# Mutating a helical minibinder against aspartate carbamoyltransferase

The target was aspartate carbamoyltransferase, an enzyme of pyrimidine biosynthesis, or possibly one domain of it. The site combined a leucine-rich helical surface, bordered by arginines, with neighbouring strands and proline-bearing loops.

Target sequence: MGRVDGLHVVLCGDLRHGRTARSLALLLTRYEGVRMSFVAPAVVQMEPDILSLLETRRVPYTVTDNLRGAVTDCDVVYQTRIQKERFTDPGEFGRARGDTRIDARLMERLPQRAIVMHPLPRVDEIDPEVDADPRAAYFRQARNGVAVRMALLEMLLGETSPA

Starting binder, 66 residues in two helices: HLSPIEKLEIAQAREAKILKKLYRPGRKKAGKPASEEEMELFAQFVKDFFAEQKQGVKEQLEAAAQ

The predicted pose of the binder on its target:
């Protein structure tokens, strides 16, 4: 296989206010063989400008609020926190707290090869019991710094074989 | 003495310098050198990642202080 075919990145959490999810999605458009799933309740879903760019670049993607379904064949879950400070309407914040929580049951559906990333600190979007799972990369990433971050990004971005 | 945020910012600046050295134009993908756009997107992702860490730490400090 000469390319990173079928690399599936799930972005979840606050995809509307989270700057990192937008910049990661933009970066991923520069790599072949990547597809994305944007998993969030509608009020915090990825904005149309990013989705339109993916369409223009012919990058496969899905939009859903079903995290458990999205992770069954993914390679990376990039979780983010809900940015309460960005909401002007408390009712909108309540709707943003959809079920995108990562817990032990979600990890049962996650492929053994996959990793969970998070910039940290987390709030309640990842249960503490998940921290012991070998696929929970976020503490190794923080503890080891730059080298771990580069390794995770290289795993995500893959290397293409010459054709 | 430095605040927790200032200590984080110093650590992030140090990490950013290392990432610039490790992530070079001319990445191995398909033999093509990284374009200026690709380098800008990578730099922006790193910047946003660090900003999110900083904002999260600020919120935890504010919650602890009441």
């Amino acid at each position: 296989m000469g390319r990173v075919d079928g690399l599936h990145v799930v972005l979840c959490g606050d995809l509307r206010h989270g700057r990192t999810a937008r910049s990661l999605a933009l970066l991923l458009t520069r790599y072949e063989g990547v597809r994305m799933s944007f998993v969030a309740p509608a009020v915090v879903q990825m904005e149309p400008d990013i989705l339109s760019l993916l369409e223009t670049r012919r990058v496969p993607y899905t939009v859903t609020d079903n995290l458990r379904g999205a992770v069954t064949d993914c390679d990376v879950v990039y979780q983010t926190r809900i940015q309460k400070e960005r909401f002007t309407d408390p009712g909108e914040f309540g709707r943003a707290r959809g079920d995108t929580r990562i817990d032990a049951r979600l990890m049962e559906r996650l492929p053994q090869r996959a990793i969970v990333m998070h910039p940290l600190p987390r709030v309640d979007e990842i249960d503490p019991e998940v921290d012991a799972d070998p696929r929970a990369a976020y503490f190794r990433q923080a503890r080891n710094g730059v080298a771990v971050r580069m390794a995770l990004l290289e795993m995500l971005l893959g290397e293409t074989s010459p054709a | 003495h430095l605040s927790p945020i200032e200590k984080l910012e110093i650590a992030q600046a140090r990490e950013a310098k290392i990432l610039k050295k490790l992530y070079r134009p001319g990445r191995k993908k398909a033999g093509k050198p990284a374009s200026e756009e690709e380098m800008e997107l990578f730099a922006q992702f790193v910047k946003d990642f660090f900003a999110e860490q900083k904002q999260g730490v600020k919120e935890q400090l504010e919650a602890a202080a009441q």

All structures and binding effects here are computed predictions, not experimental observations. Each candidate carried mutations in the binder and was compared with the reference, the best design up to that point.

## 1. A30Q

A30Q was predicted to be tolerated, with no appreciable change. Neither alanine nor glutamine at this helix 1 position made steady contact with the target, and the starting design remained the reference.

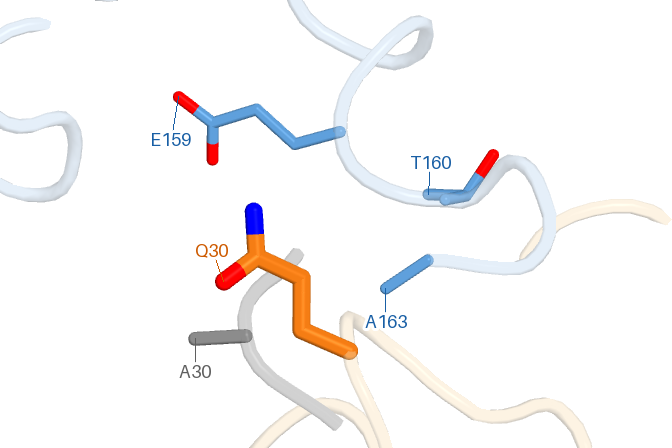
Binder A30Q near target E159, T160 and A163, with the old side chain gray, the new one orange and target residues blue. Throughout, dashed lines are the polar contacts of just the one model drawn; the discussion ignores those that don't recur across predictions.

## 2. F45H

F45H was predicted to be damaging and was dropped. The phenylalanine, on helix 2, had rested against target S23, L24 and L27. Histidine is smaller and more polar, probably a poor partner for leucines, but the variant gave no reliable pose in which to check this.

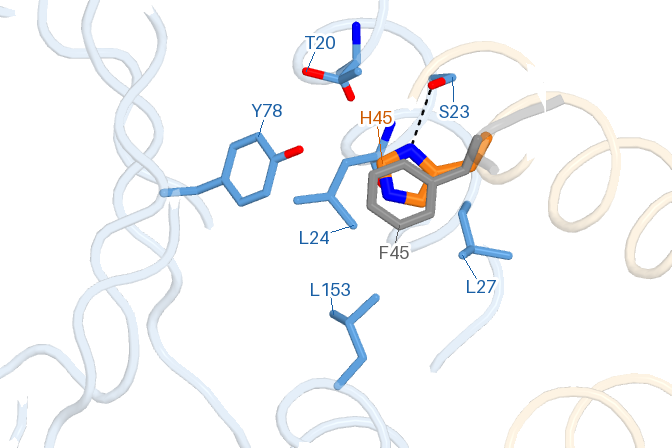
Binder F45H with target T20, S23, L24, L27, Y78 and L153.

## 3. E15Q

The prediction for E15Q was advantageous, making it the reference. On helix 1, glutamate had contacted target V146 and formed a salt bridge with R149, whereas glutamine only grazed N144 and V146. The pose shifted, bringing binder F49 against target H118 and separating binder E37 from target R57. Lost salt bridges hardly explain a gain, so the new seating may have been responsible.

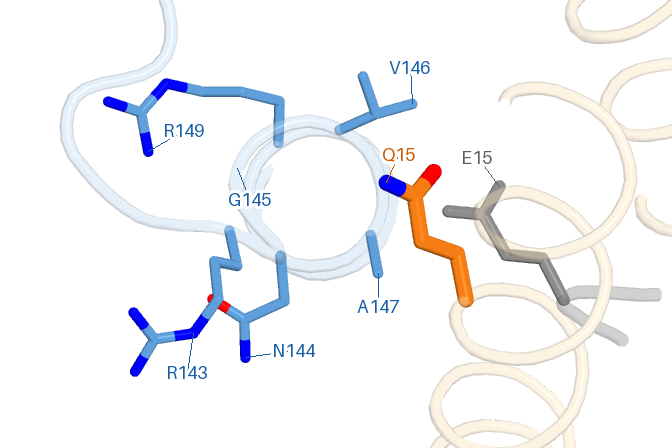
Binder E15Q beside target R143 through A147 and R149.

## 4. E37D

Shortening a helix 2 acid with E37D was predicted to be damaging. Aspartate preserved the salt bridge to target R30, but the pose moved. Its shorter reach or weaker helix propensity may have been the cost, and E37 stayed.

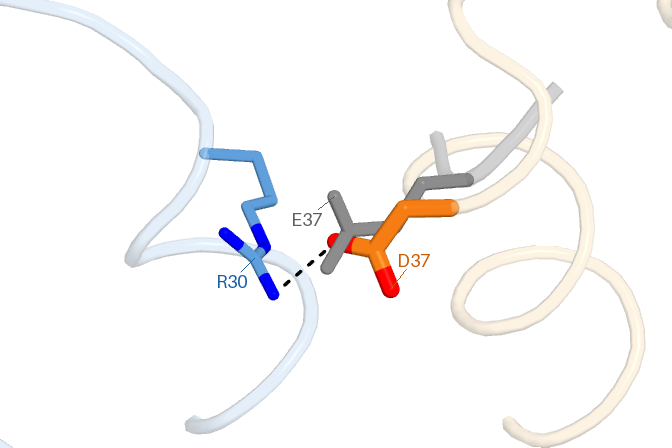
Binder E37D with target R30.

## 5. L22W, F49M and E52Q

Together, L22W, F49M and E52Q were predicted to be tolerated, leaving the reference in place. In a shifted pose, binder W22 reached target L153, L157 and nearby residues, where leucine had made no steady contact. Binder Y23 also met target L157, and binder R27 paired with target E159.

On helix 2, F49 had lain against target T20, Y78, H118, P119 and M150, but methionine only brushed T20 and P119. Binder Q52 retained the hydrogen bond to target T20. Gains on one helix may have offset losses on the other.

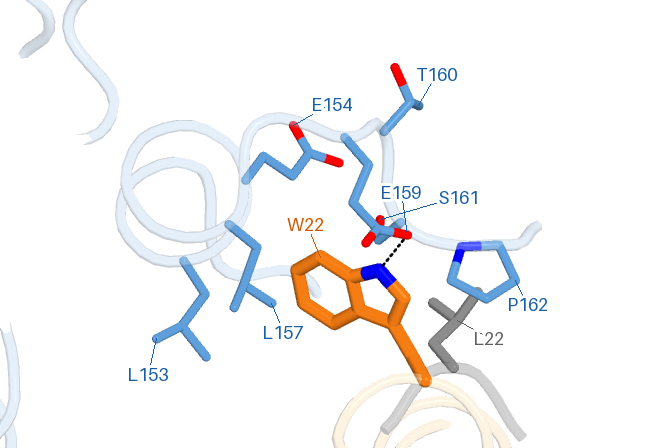
Binder L22W with target L153, E154, L157 and E159 through P162.

## 6. L19A

L19A, on helix 1, was predicted to be advantageous and joined Q15 in the reference. Neither side chain steadily touched the target, although binder E52 gained a hydrogen bond to target Y78. Any benefit was presumably indirect, perhaps through how the helices settled.

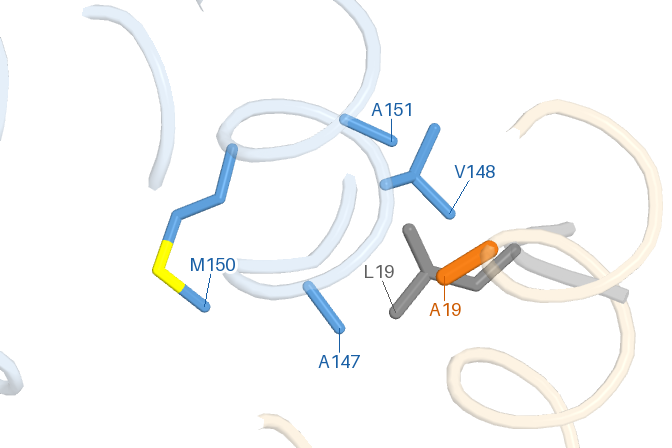
Binder L19A near target A147, V148, M150 and A151.

## 7. Q15E

The reversion Q15E came out as damaging in the prediction, so Q15 stayed. Glutamine had been lying against target G145 and V148. Glutamate touched G145 and hydrogen-bonded to the V146 backbone without recovering the R149 salt bridge, which may have left its charge poorly compensated. As the pose shifted, binder F49 lost target H118 and binder E52 lost target Y78.

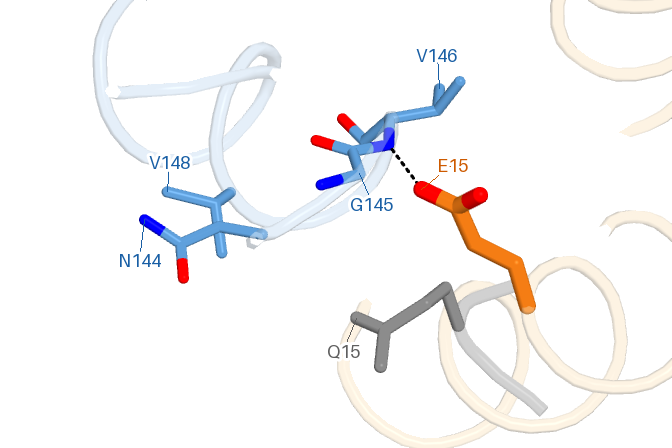
Binder Q15E with target N144, G145, V146 and V148.

## 8. R27Y, E37D and Q53E

The combination of R27Y, E37D and Q53E was predicted to be damaging and was discarded. Binder R27 had touched target V4, while tyrosine found no steady partner. Binder D37 still paired with target R30. On helix 2, Q53 had hydrogen-bonded to the target P119 backbone, but glutamate, which cannot normally donate such a bond, merely skimmed P119 through P121. The pose moved, and binder F49 left target T20 and Y78. No single mutation could be assigned the blame.

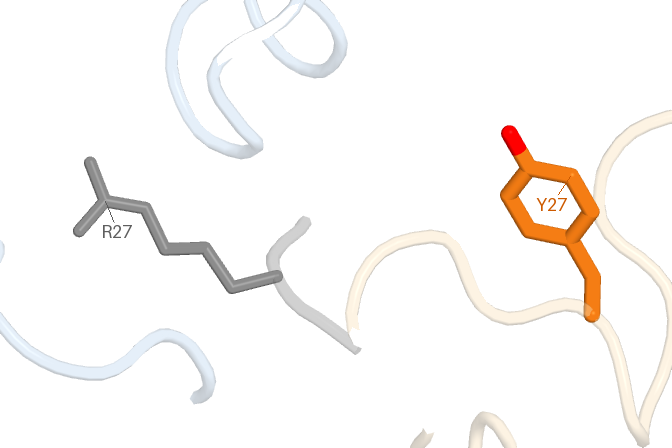
Binder R27Y, with the old binder laid onto the new pose and no target residue close enough to draw.

## 9. E37D

Tried alone on the current reference, E37D was again predicted to be damaging. The salt bridge to target R30 survived, but the pose shifted, binder Q53 lost its packing against target P119, and binder E59 approached the like charge of target E85. Charge alone apparently did not suffice, and glutamate was retained.

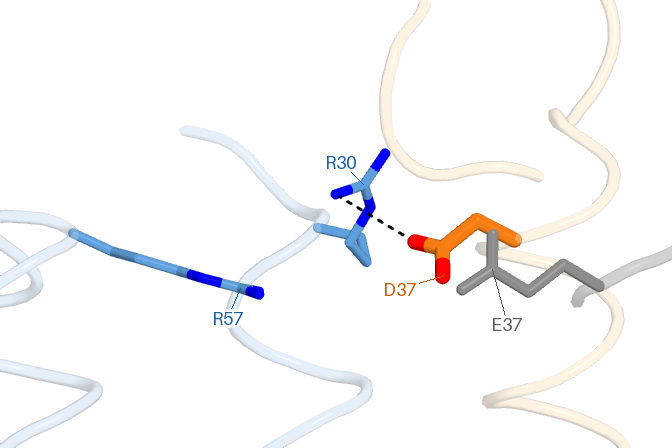
Binder E37D with target R30 and R57.

## 10. F49Q

For F49Q the predicted effect was damaging, so F49 remained. Its ring had been nestled among target T20, Y78, H118 and P119, whereas glutamine offered only a hydrogen bond to Y78, and the pose changed. Methionine had also made sparse contact here, suggesting that this recess suits a broad aromatic surface.

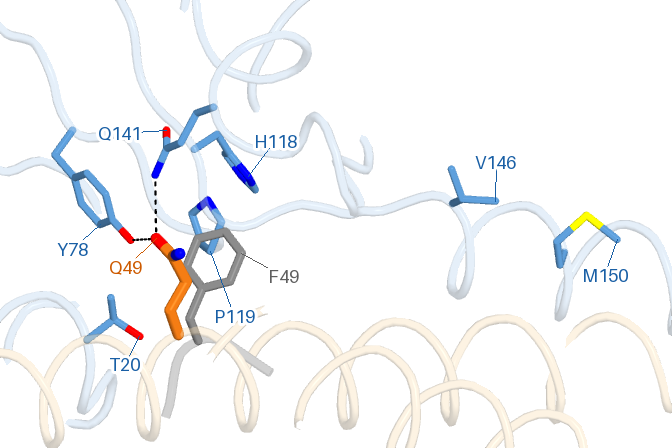
Binder F49Q with target T20, Y78, H118, P119, Q141, V146 and M150.

## 11. G56Y

G56Y was predicted to be severely damaging and was rejected. This helix 2 glycine had lightly touched target P121, and tyrosine pressed against both P121 and R81. The pose shifted, however, taking binder F45 off target L27 and binder F49 off target Y78. The added bulk probably levered the helix out of its seat.

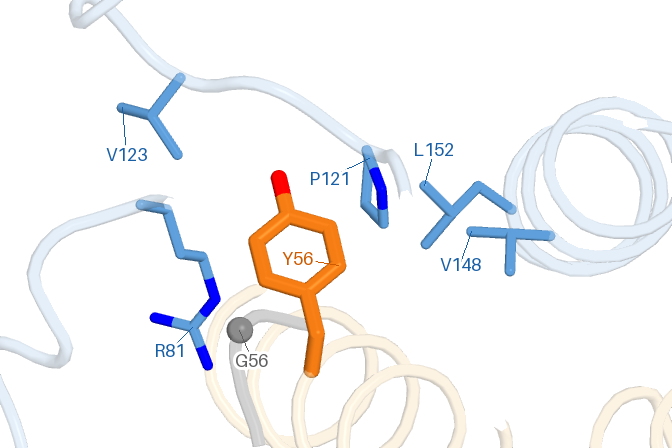
Binder G56Y with target R81, P121, V123, V148 and L152.

## 12. Q53I

A strongly damaging effect was predicted for Q53I, and glutamine stayed. Isoleucine cannot reproduce the amide's hydrogen bond to the target P119 backbone, and its branched shape is less comfortable in a helix. Either might have mattered, but the variant had no dependable pose to inspect.

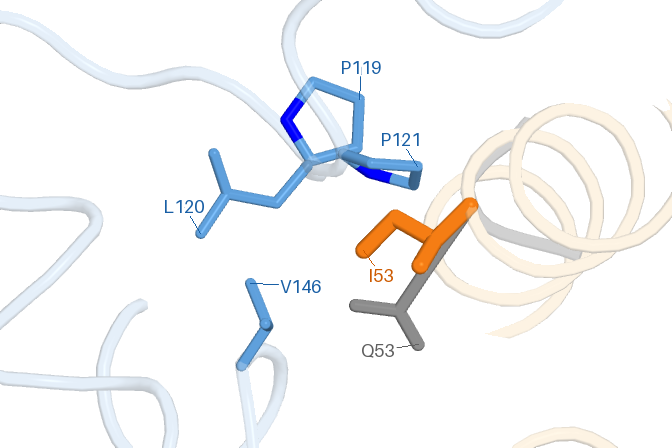
Binder Q53I laid onto the earlier design's pose, with target P119, L120, P121 and V146.

## 13. V46L

V46L was predicted to be tolerated, without net gain, and was not kept. On helix 2, valine had lacked a steady partner, whereas leucine reached target L153, as did binder F42. Binder E37 lost its salt bridge to target R30 and binder E52 its bond to target Y78, perhaps cancelling the extra packing.

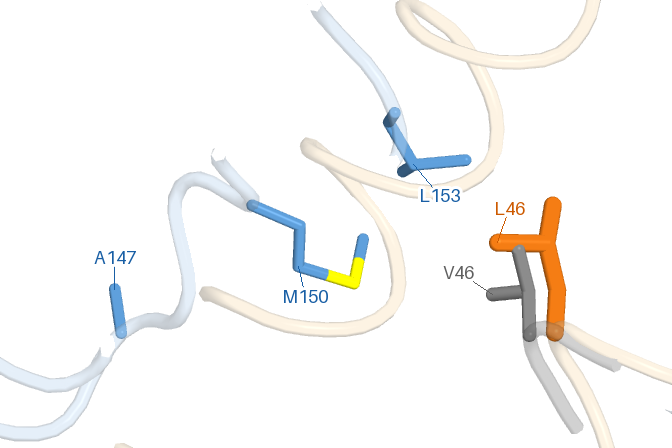
Binder V46L with target A147, M150 and L153.

## 14. E52I

The models predicted E52I to be highly damaging, so E52 was retained. Glutamate had hydrogen-bonded to target T20 and Y78 while touching P119. Isoleucine contacted G18, T20 and P119 but could make neither bond, and in the altered pose binder F45, D48 and F49 all lost interactions with target T20. Since glutamine had preserved the T20 bond in a tolerated combination, hydrogen bonding probably mattered more than charge.

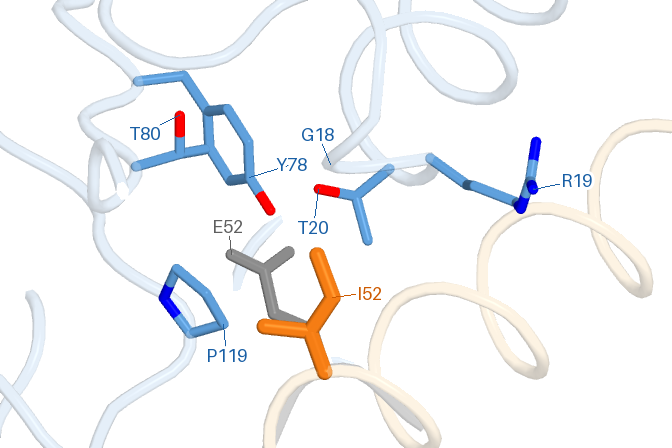
Binder E52I with target G18, R19, T20, Y78, T80 and P119.

## 15. F50M

F50M, on helix 2, was predicted to be damaging and was set aside. Neither residue steadily contacted the target. Binder E52 lost its bond to target Y78, but that had also happened with the tolerated V46L, so the contacts left this result unexplained.

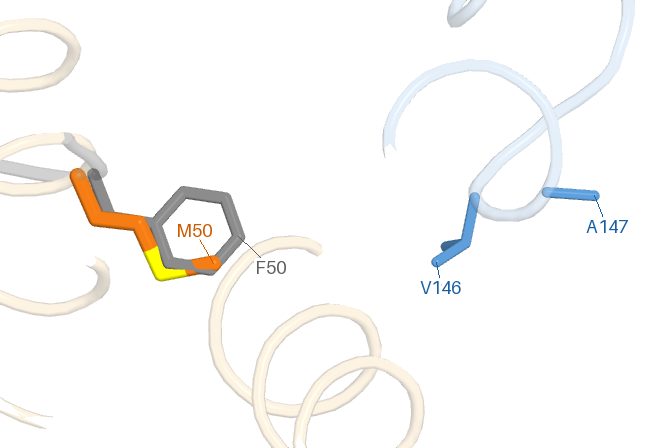
Binder F50M near target V146 and A147.

## 16. Q15E, P25A and A30Q

Combining Q15E, P25A and A30Q on helix 1 was predicted to be advantageous, and this candidate became the reference. Position 15 exchanged its contacts with target G145 and V148 for a salt bridge to R149. Binder Q30 hydrogen-bonded to the target L157 backbone, where alanine had had no steady partner. Position 25 stayed off the interface, though binder Y23 gained target L157 and binder R27 gained target Y31 and L157.

Removing proline may have let helix 1 settle more closely. P25A was never tested alone, however, and neither other mutation had helped singly, so the credit belonged to the combination.

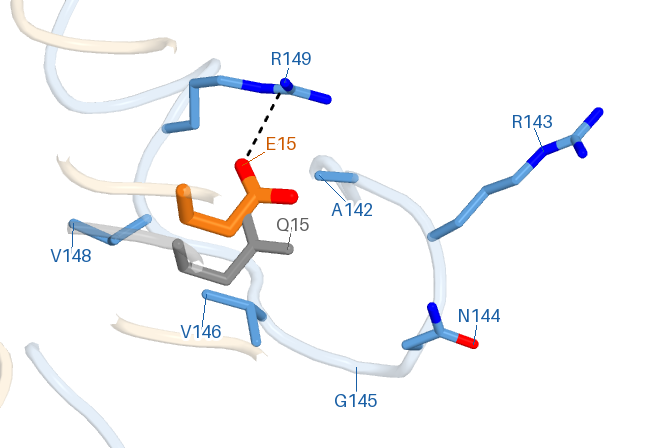
Binder Q15E with target A142 through V146, V148 and R149.

## The final design and what the target favors

Candidate 16 was the best overall, with a confidently modelled interface and a large predicted improvement over the start. Position 15 had returned to glutamate, leaving L19A, P25A and A30Q as the net mutations.

Final binder: HLSPIEKLEIAQAREAKIAKKLYRAGRKKQGKPASEEEMELFAQFVKDFFAEQKQGVKEQLEAAAQ

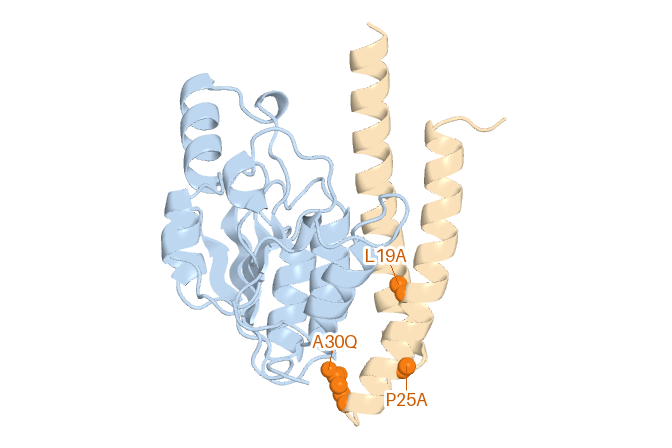
The final complex, with the target pale blue, the binder pale orange and side chains differing from the start as orange spheres.

The predictions favored a hydrophobic core on helix 2, with binder L41, F42 and F45 covering the target's leucines around L27 and L152, and binder F49 against target Y78, H118 and P119. Beside it, they favored hydrogen-bonding side chains: binder E52 for target T20, and the amide of binder Q53 for the target P119 backbone. At the rim, the final model paired binder E15, E37, D48 and E59 with target R149, R30, R19 and R81, respectively, although the preference at position 15 depended on context. Helix 1 did best with alanine at 19 and with binder Y23, R27 and Q30 gathered around target L157.

The predictions disfavored polar replacements at binder positions 45 and 49, isoleucine at 52 or 53, a shorter acid at 37, methionine at 50, and bulk in place of G56. Extra contacts brought no predicted benefit when existing ones were given up to make them.